# A minibinder against a bacterial DinB superfamily protein

The target, a bacterial DinB superfamily protein or one domain of it: MNDFAALYHRDITRLRQEIDAYATEDALWLTTEGISNPAGNLCLHLIGNLRTFIGLGLGGYPYVRDRAAEFASRNIPKAELLAALDELLPIITDSVGKLSEEDLKKPYPDNPLGYEMSVGYFLIHLNGHLNYHLGQIDYHRRILTHNGAIPLASK

The starting design, a 65-residue minibinder: MNVKVGDVIAVKDENGNPFEFEVIAIDGDTVRFRVTEDDYVSHAQLTAESDDELLAKMQEFVNRQ

This is the structural model for those sequences.
């Protein structure tokens, strides 16, 4: 497994752990002053983003994105979010894991940022985006559920 | 076009999520931006022949991310 695949696997696994660690399901959907998007919507957004740009764009896994629903959905059960993350993980790992060093240097087959960039460049961008929202989810969970400790034994 | 380096243009996606585009360079019809979405910072580069076309492309960009 190449370095990109290993880090995406680690970080999507962490996203699943963060969602699972919410003490109540309702908290996934709570907003408070200063927070535009609760963790439930950020989770859906990350799934849609990664399924689109990595699963479909690099791995050939069909996906029809509904970006509007990523931010408009409310009160999806935790179990459904976890199931979607369990589906996401092997798709992203396979899609990235089969890329050669030469593949990483090729242009990404689309211009989602408006300029030409390598596959490798875009994977770094998308990993940064994933980890940024992971940080938002972690602080959202700590602030709203008061469970400052996560069971970290499997991390 | 009337944009200049340092201008900040606010655009909302179809869900009302705010994006801010800071103009960081202009090369002919091509404008390079620093883009902020929910405090996540990235870059965009859009080519347009008019202010109306530029705004339309910014709207398309935010609805895609």
């Amino acid at each position: 497994m190449n370095d990109f695949a290993a880090l995406y696997h680690r970080d999507i696994t962490r996203l699943r752990q963060e969602i699972d660690a919410y003490a109540t399901e309702d908290a996934l959907w709570l907003t408070t002053e200063g927070i535009s998007n609760p963790a439930g919507n950020l989770c859906l957004h990350l799934i849609g983003n990664l399924r689109t740009f990595i699963g479909l764009g690099l791995g050939g896994y069909p996906y029809v994105r509904d970006r509007a629903a990523e931010f408009a959905s409310r009160n999806i059960p935790k179990a459904e979010l976890l199931a979607a993350l369990d589906e996401l993980l092997p798709i992203i790992t396979d899609s990235v894991g089969k890329l050669s060093e030469e593949d990483l240097k090729k242009p990404y087959p689309d211009n989602p940022l408006g300029y030409e960039m390598s596959v490798g460049y875009f994977l770094i961008h998308l990993n940064g985006h994933l980890n940024y929202h992971l940080g938002q989810i972690d602080y959202h969970r700590r602030i709203l559920t008061h469970n400052g400790a996560i069971p970290l034994a499997s991390k | 076009m009337n944009v200049k380096v340092g201008d900040v243009i606010a655009v909302k996606d179809e869900n009302g999520n705010p994006f801010e585009f800071e103009v960081i360079a202009i090369d002919g019809d091509t404008v390079r931006f620093r883009v902020t979405e929910d405090d996540y910072v990235s870059h965009a580069q859009l080519t347009a022949e008019s202010d109306d076309e530029l705004l339309a492309k910014m709207q398309e960009f935010v609805n895609r991310q």

The site combines helices and loops. On the target, His125, Gly128, His129, Tyr132 and Gln136 form a helical face, Pro112, Leu113 and Tyr115 lie along a loop, and Arg67, Ala68 and Phe71 make another patch. The binder meets them with its strands, loops and C-terminal helix. All structures and binding changes here are computed, not measured, and each outcome reflects how a model rates the predicted interface.

## The binder's C-terminus and fourth strand

What is the verdict on Q65W: tighter, looser or the same predicted binding? About the same, so the starting design stays. At the binder's C-terminus, Gln65 hydrogen-bonds to the backbone of target Pro112. Tryptophan gives that up, keeps the backbone bonds to target Asn49 and Arg65, and lies against Phe53, Phe122, His125, Leu126 and His129. Binder Arg64 also loses its salt bridge to target Asp110, so the gains and losses may cancel.

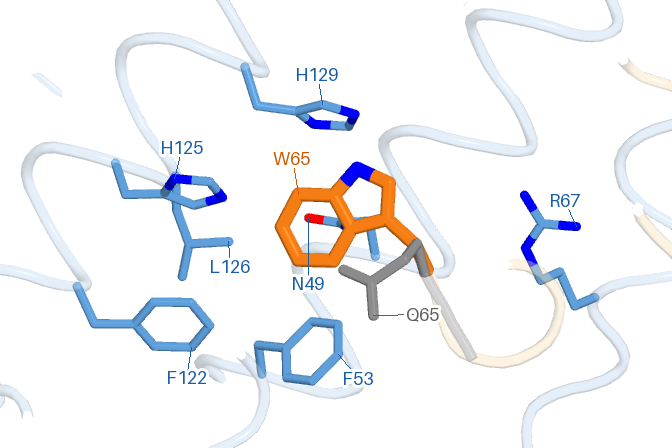
Q65W near target Asn49, Phe53, Phe122, His125 and His129, with the old side chain in gray, the new one in orange and target residues in blue. Dashes in these pictures mark polar contacts in a single prediction; the discussion ignores those that don't recur across predictions.

Does S42Q push the predicted affinity up or down? Neither, it seems, and the mutation is left behind. Ser42, on the binder's fourth strand, only grazes target His125, while the longer glutamine rests against it. However, binder Tyr40 loses its packing on target His125 and Gly128 and its bond to the His125 backbone, which may offset the new contact.

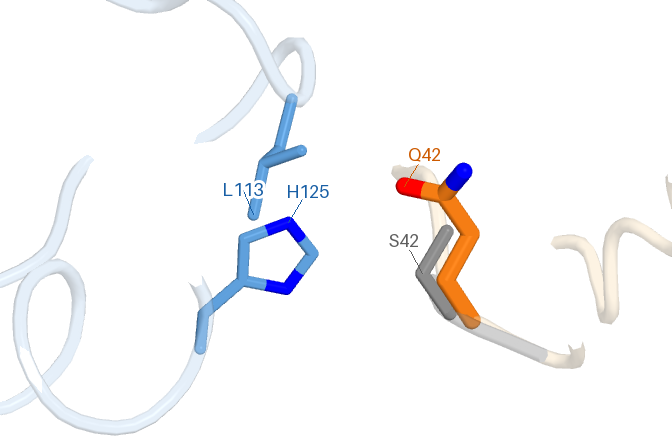
S42Q beside target Leu113 and His125.

If the Y40F variant were built, would it be expected to bind better than the starting design? Most likely yes, and it becomes the best design so far. On the same strand, binder Tyr40 hydrogen-bonds to target His125 and to the backbone of His125 and His129. Phenylalanine loses those bonds but still covers His125, Gly128, His129 and Tyr132. The ring appears to be what counts, and the hydroxyl's bonds may not repay the cost of taking it out of water.

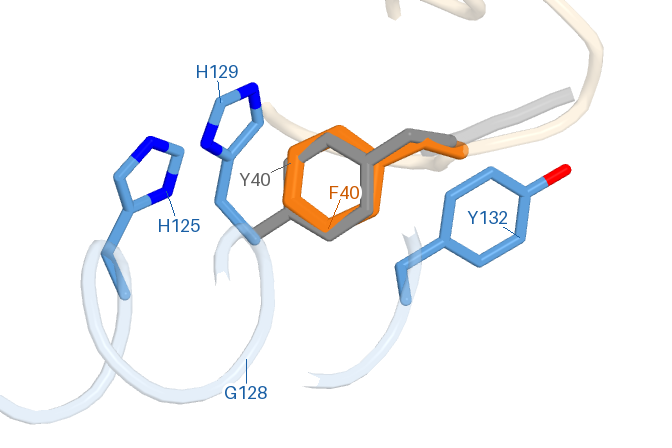
Y40F against target His125, Gly128, His129 and Tyr132.

## Binder residues 37 to 42 and the target's helical face

Is D38G better, worse or a tie in predicted binding? Worse, so the binder keeps Asp38. This loop residue hydrogen-bonds to target Gln136 and, through its backbone, to Tyr132. Glycine merely brushes Tyr132, and although binder Asp39 picks up a backbone bond to that residue, the link to Gln136 is gone. That loss, perhaps with a more flexible loop, could explain the drop.

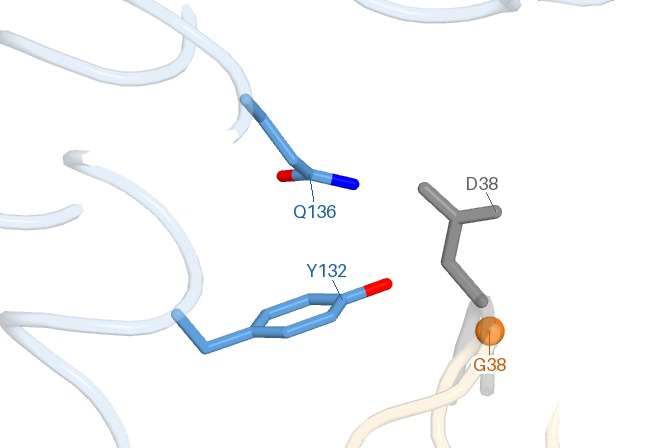
D38G next to target Tyr132 and Gln136.

Does E37Q+F40Y make modelled binding tighter, looser or no different? Looser, and neither mutation is kept. Position 37, on the binder's third strand, hardly reaches target Arg67 as either residue. Tyr40 adds a backbone bond to target Tyr132 but loses contact with Gly128, while binder Asn17 and His43 come away from target Phe71 and Tyr115. The result fits the earlier preference for phenylalanine, though the mutations cannot be judged separately.

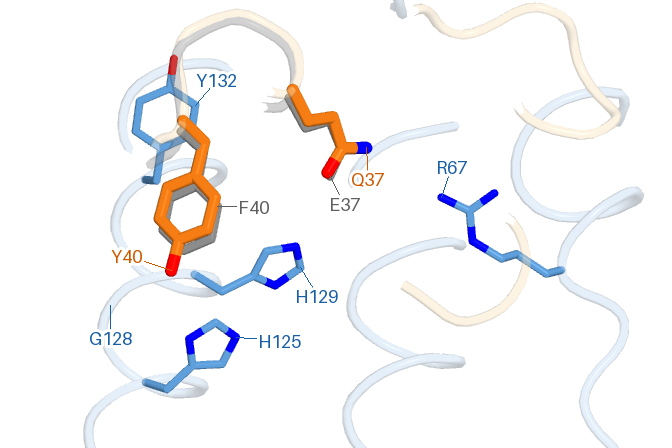
E37Q+F40Y with target Arg67, His125, Gly128, His129 and Tyr132.

Which way does S42F move the computed affinity? Up, and it joins Y40F in the best design so far. Where binder Ser42 scarcely meets target His125, phenylalanine packs against both His125 and Leu113. Binder Glu37 gains a hydrogen bond to target His45, while binder Arg64 and Gln65 lose contacts with the target's Asp110–Pro112 stretch. A ring spanning helix and loop plausibly buries nonpolar surface that serine and glutamine leave uncovered.

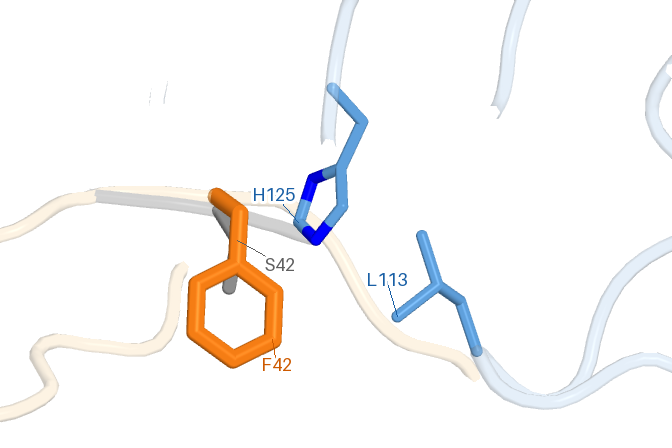
S42F beside target Leu113 and His125.

Would F42Y be expected to beat the best design so far? Probably not; they come out about even, and Phe42 stays. Tyrosine makes the same contacts with target Leu113 and His125. Binder Gln65 regains its bond to the target Pro112 backbone as binder Glu37 loses its bond to target His45. Unlike position 40, this position seems indifferent to a hydroxyl on the ring.

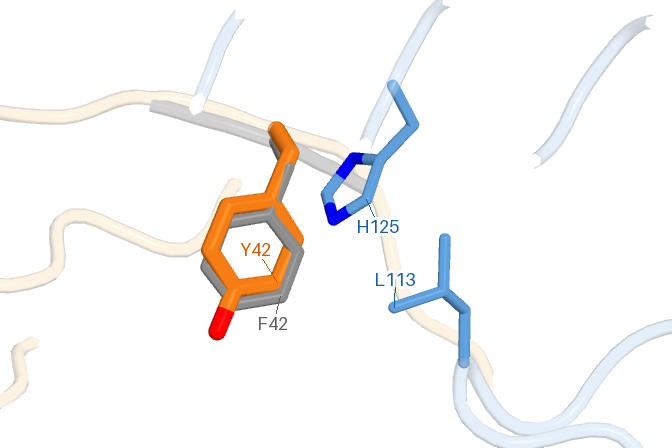
F42Y beside target Leu113 and His125.

Should D39G be tagged better, worse or a tie for predicted binding? Better, and it is carried forward. This binder loop position has only marginal contact with target Tyr132 before and after, so its own contacts do not explain the gain. Binder Glu37 does acquire a hydrogen bond to target His129. Glycine may let the loop turn more easily, or shedding a charge may help.

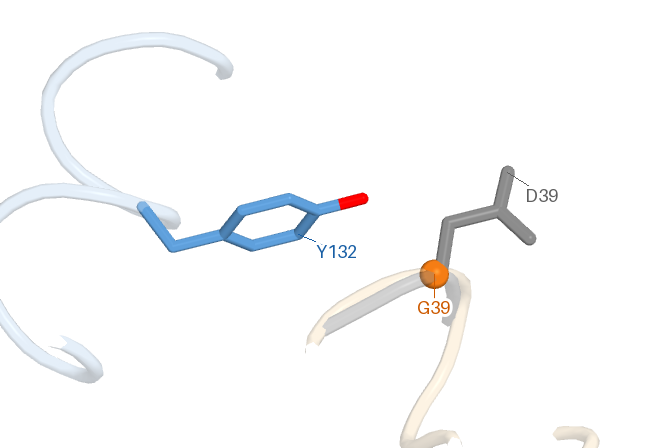
D39G near target Tyr132.

## The binder's strands and the target's Tyr115 and Ala68 patches

Is binding with H43E predicted to be tighter, looser or the same? Far looser, so His43 stays. On the binder's fourth strand, this histidine lies against target Tyr115. With glutamate, the model finds no reliable placement for the binder, so new contacts cannot be read. A carboxylate is probably a poor substitute for a ring beside an aromatic side chain.

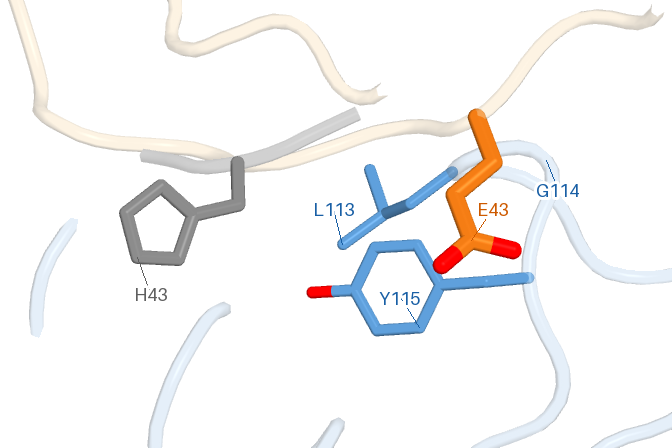
H43E laid onto the earlier design's pose, with target Leu113, Gly114 and Tyr115.

Does E37T+F40H raise or lower the expected affinity? It lowers it, and the pair is dropped. Binder Glu37 bonds to target His45 and His129, whereas threonine makes no lasting contact. Binder His40 retains target His129 and Tyr132 but loses His125 and Gly128, and binder Asp38 loses a bond to target Ser36. A smaller, more polar ring may cover this face less well, but either mutation could be responsible.

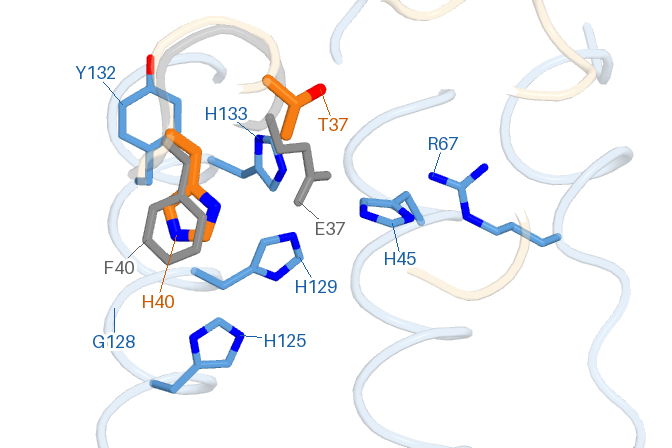
E37T+F40H with target His45, His125, Gly128, His129 and Tyr132.

Would an E20D variant outdo the best design so far in predicted binding? Probably not; they are roughly level, and Glu20 remains. Neither acid holds a contact with the target from this spot on the binder's second strand. Elsewhere, binder Gln65 gains a bond to the target Pro112 backbone and binder Glu37 loses one to target His129. Shortening a side chain away from the interface seems to matter little.

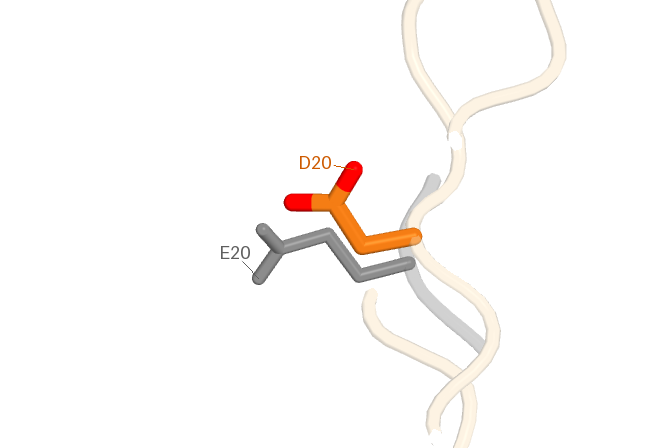
E20D, with no target residue close enough to be drawn.

How does N15V+E37S rate in modelled binding: better, worse or a tie? Better, and both mutations enter the best design so far. In a binder loop, Val15 keeps the packing that asparagine has on target Ala68 and Phe71 but drops the bond to the Ala68 backbone. Binder Ser37 gives up the bonds to target His45 and His129, while binder Asp38 gains a backbone bond to target Gln136. Valine plausibly suits the nonpolar patch, although this candidate alone cannot divide the credit.

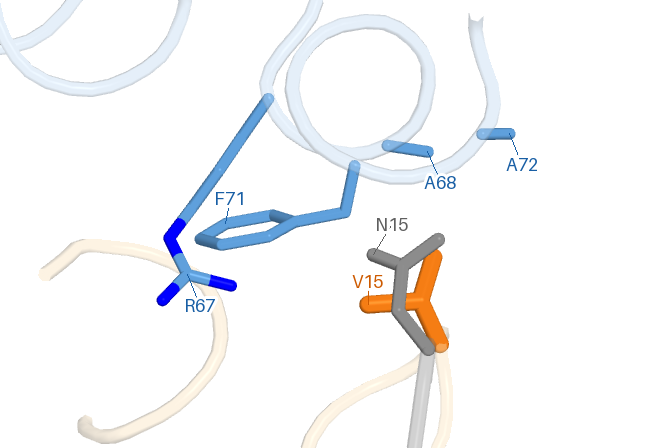
The N15V mutation of this pair, with target Arg67, Ala68, Phe71 and Ala72.

What is the predicted verdict on Q45W: tighter, looser or unchanged? Looser, so the binder retains Gln45. Both residues pair their fourth-strand backbone with that of target Leu113, and both rest against target Tyr115. The contacts therefore do not account for the decline, and the larger ring finds no additional partner.

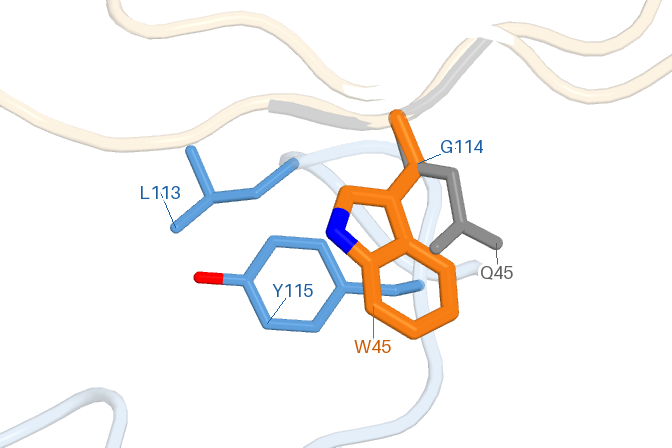
Q45W alongside target Leu113, Gly114 and Tyr115.

## The binder's loops and helix

Does E14Y send the computed affinity up or down? Sharply down, and it is not adopted. Binder Glu14, in the loop beside Val15, touches target Ala68 and hydrogen-bonds to its backbone. With tyrosine, the binder's position on the target becomes uncertain. Losing that bond or crowding the patch with a ring are both possible causes.

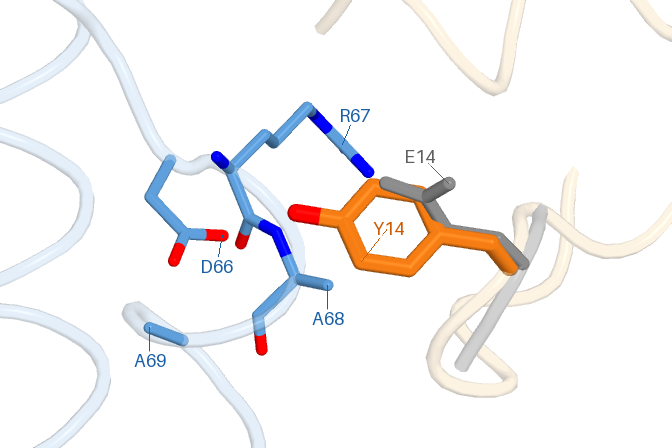
E14Y laid onto the earlier design's pose, with target Asp66, Arg67, Ala68 and Ala69.

If V62W were made, would it be expected to beat the best design so far? Probably not; it falls far short, and Val62 stays. This residue on the binder's helix makes only glancing contact with target Arg67, and the tryptophan variant yields no trustworthy complex. So small a contact says little about why, though the bulky ring may lack room or disturb the helix's packing.

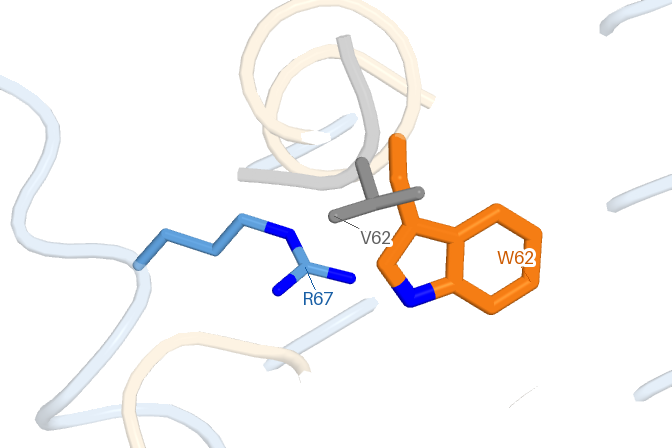
V62W laid onto the earlier design's pose, with target Arg67.

Better, worse or a tie: how is D38Y predicted to bind? Much worse, so Asp38 again stays in the binder's loop. Tyrosine keeps the backbone bond to target Tyr132 and both packs against and hydrogen-bonds to Ser36, but it loses the side-chain and backbone bonds to Gln136. Glycine also loses Gln136 and also does worse, which points to that link as important.

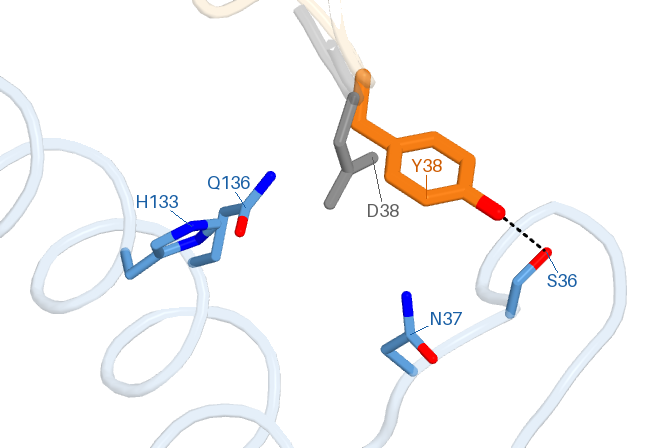
D38Y among target Ser36, Asn37, His133 and Gln136.

Does Q65Y tighten the modelled binding, loosen it or leave it alone? It loosens it, and Gln65 is kept. The binder's terminal residue trades its bonds to target Asn49 and the Pro112 backbone for a backbone bond to Arg67 and packing on Leu113. Binder Val62 also gains a backbone bond to target Arg67. Tryptophan preserves the Asn49 bond and ties, so losing that anchor may matter more than adding a ring.

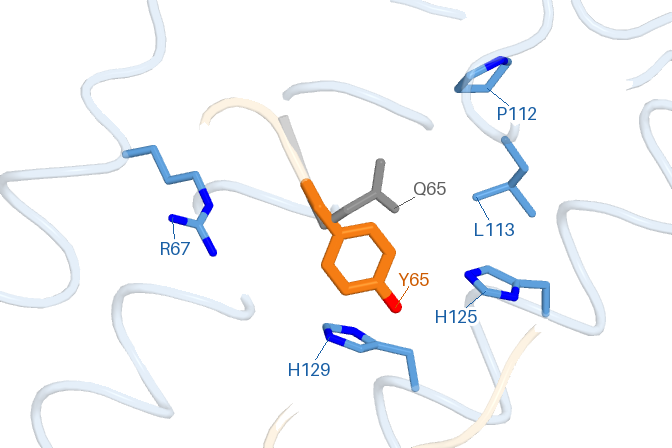
Q65Y with target Arg67, Pro112, Leu113, His125 and His129.

Is V15N expected to push affinity up or down? A long way down, so Val15 stays. Asparagine in this binder loop restores the bond to the target Ala68 backbone and still contacts Ala68 and Phe71. Because binder Ser37 is unchanged, this candidate isolates position 15 and suggests that valine drives the gain from N15V+E37S. A nonpolar side chain seems worth more on this patch than the hydrogen bond.

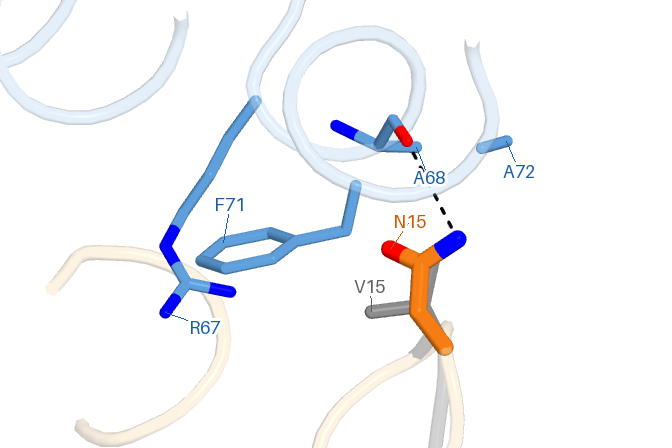
V15N with target Arg67, Ala68, Phe71 and Ala72.

## What this target wants from a binder

The best design overall carries N15V+E37S+D39G+Y40F+S42F. It is predicted to bind far better than the starting design, with a confidently modelled interface.

Its sequence: MNVKVGDVIAVKDEVGNPFEFEVIAIDGDTVRFRVTSDGFVFHAQLTAESDDELLAKMQEFVNRQ

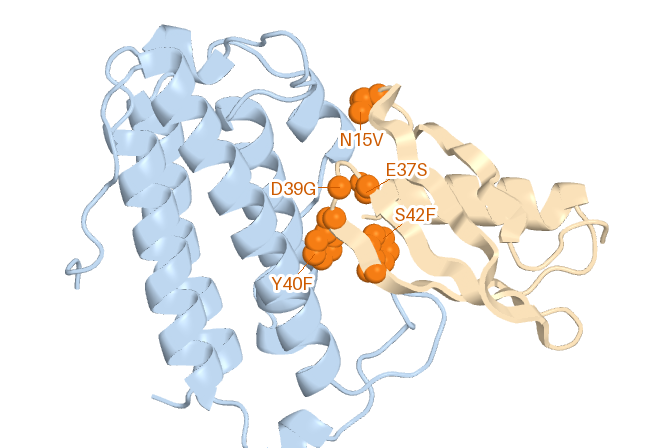
The whole final complex, with the target in pale blue, the binder in pale orange and the side chains that differ from the start as orange spheres.

The predictions favor nonpolar side chains at a few well-placed binder positions. Phenylalanine at 40 covers the target's helical face from His125 to Tyr132. Phenylalanine or tyrosine at 42 spans target Leu113 and His125, and valine at 15 sits on target Ala68 and Phe71. Glycine is favored over aspartate at binder position 39, while Ser37 shows no benefit of its own.

Around these, the predictions favor keeping the polar anchors: binder Asp38 to target Gln136, binder Glu14 to the target Ala68 backbone, and the binder's C-terminal backbone to target Asn49. Binder His43 and Gln45 are best left as they are, near target Tyr115. The binder's Asp13 salt bridge to target Arg67, its Asn17 bond to target Asn37 and its Phe61 contact with target Leu113 also persist, though no candidate mutates those residues.

The predictions disfavor glutamate at binder position 43, glycine at 38, asparagine at 15 and tyrosine at 40, even though the last two add hydrogen bonds. They also disfavor tyrosine at 14, 38 or 65 and tryptophan at 45 or 62. A new ring appears to pay where it covers more of the target without displacing an anchor.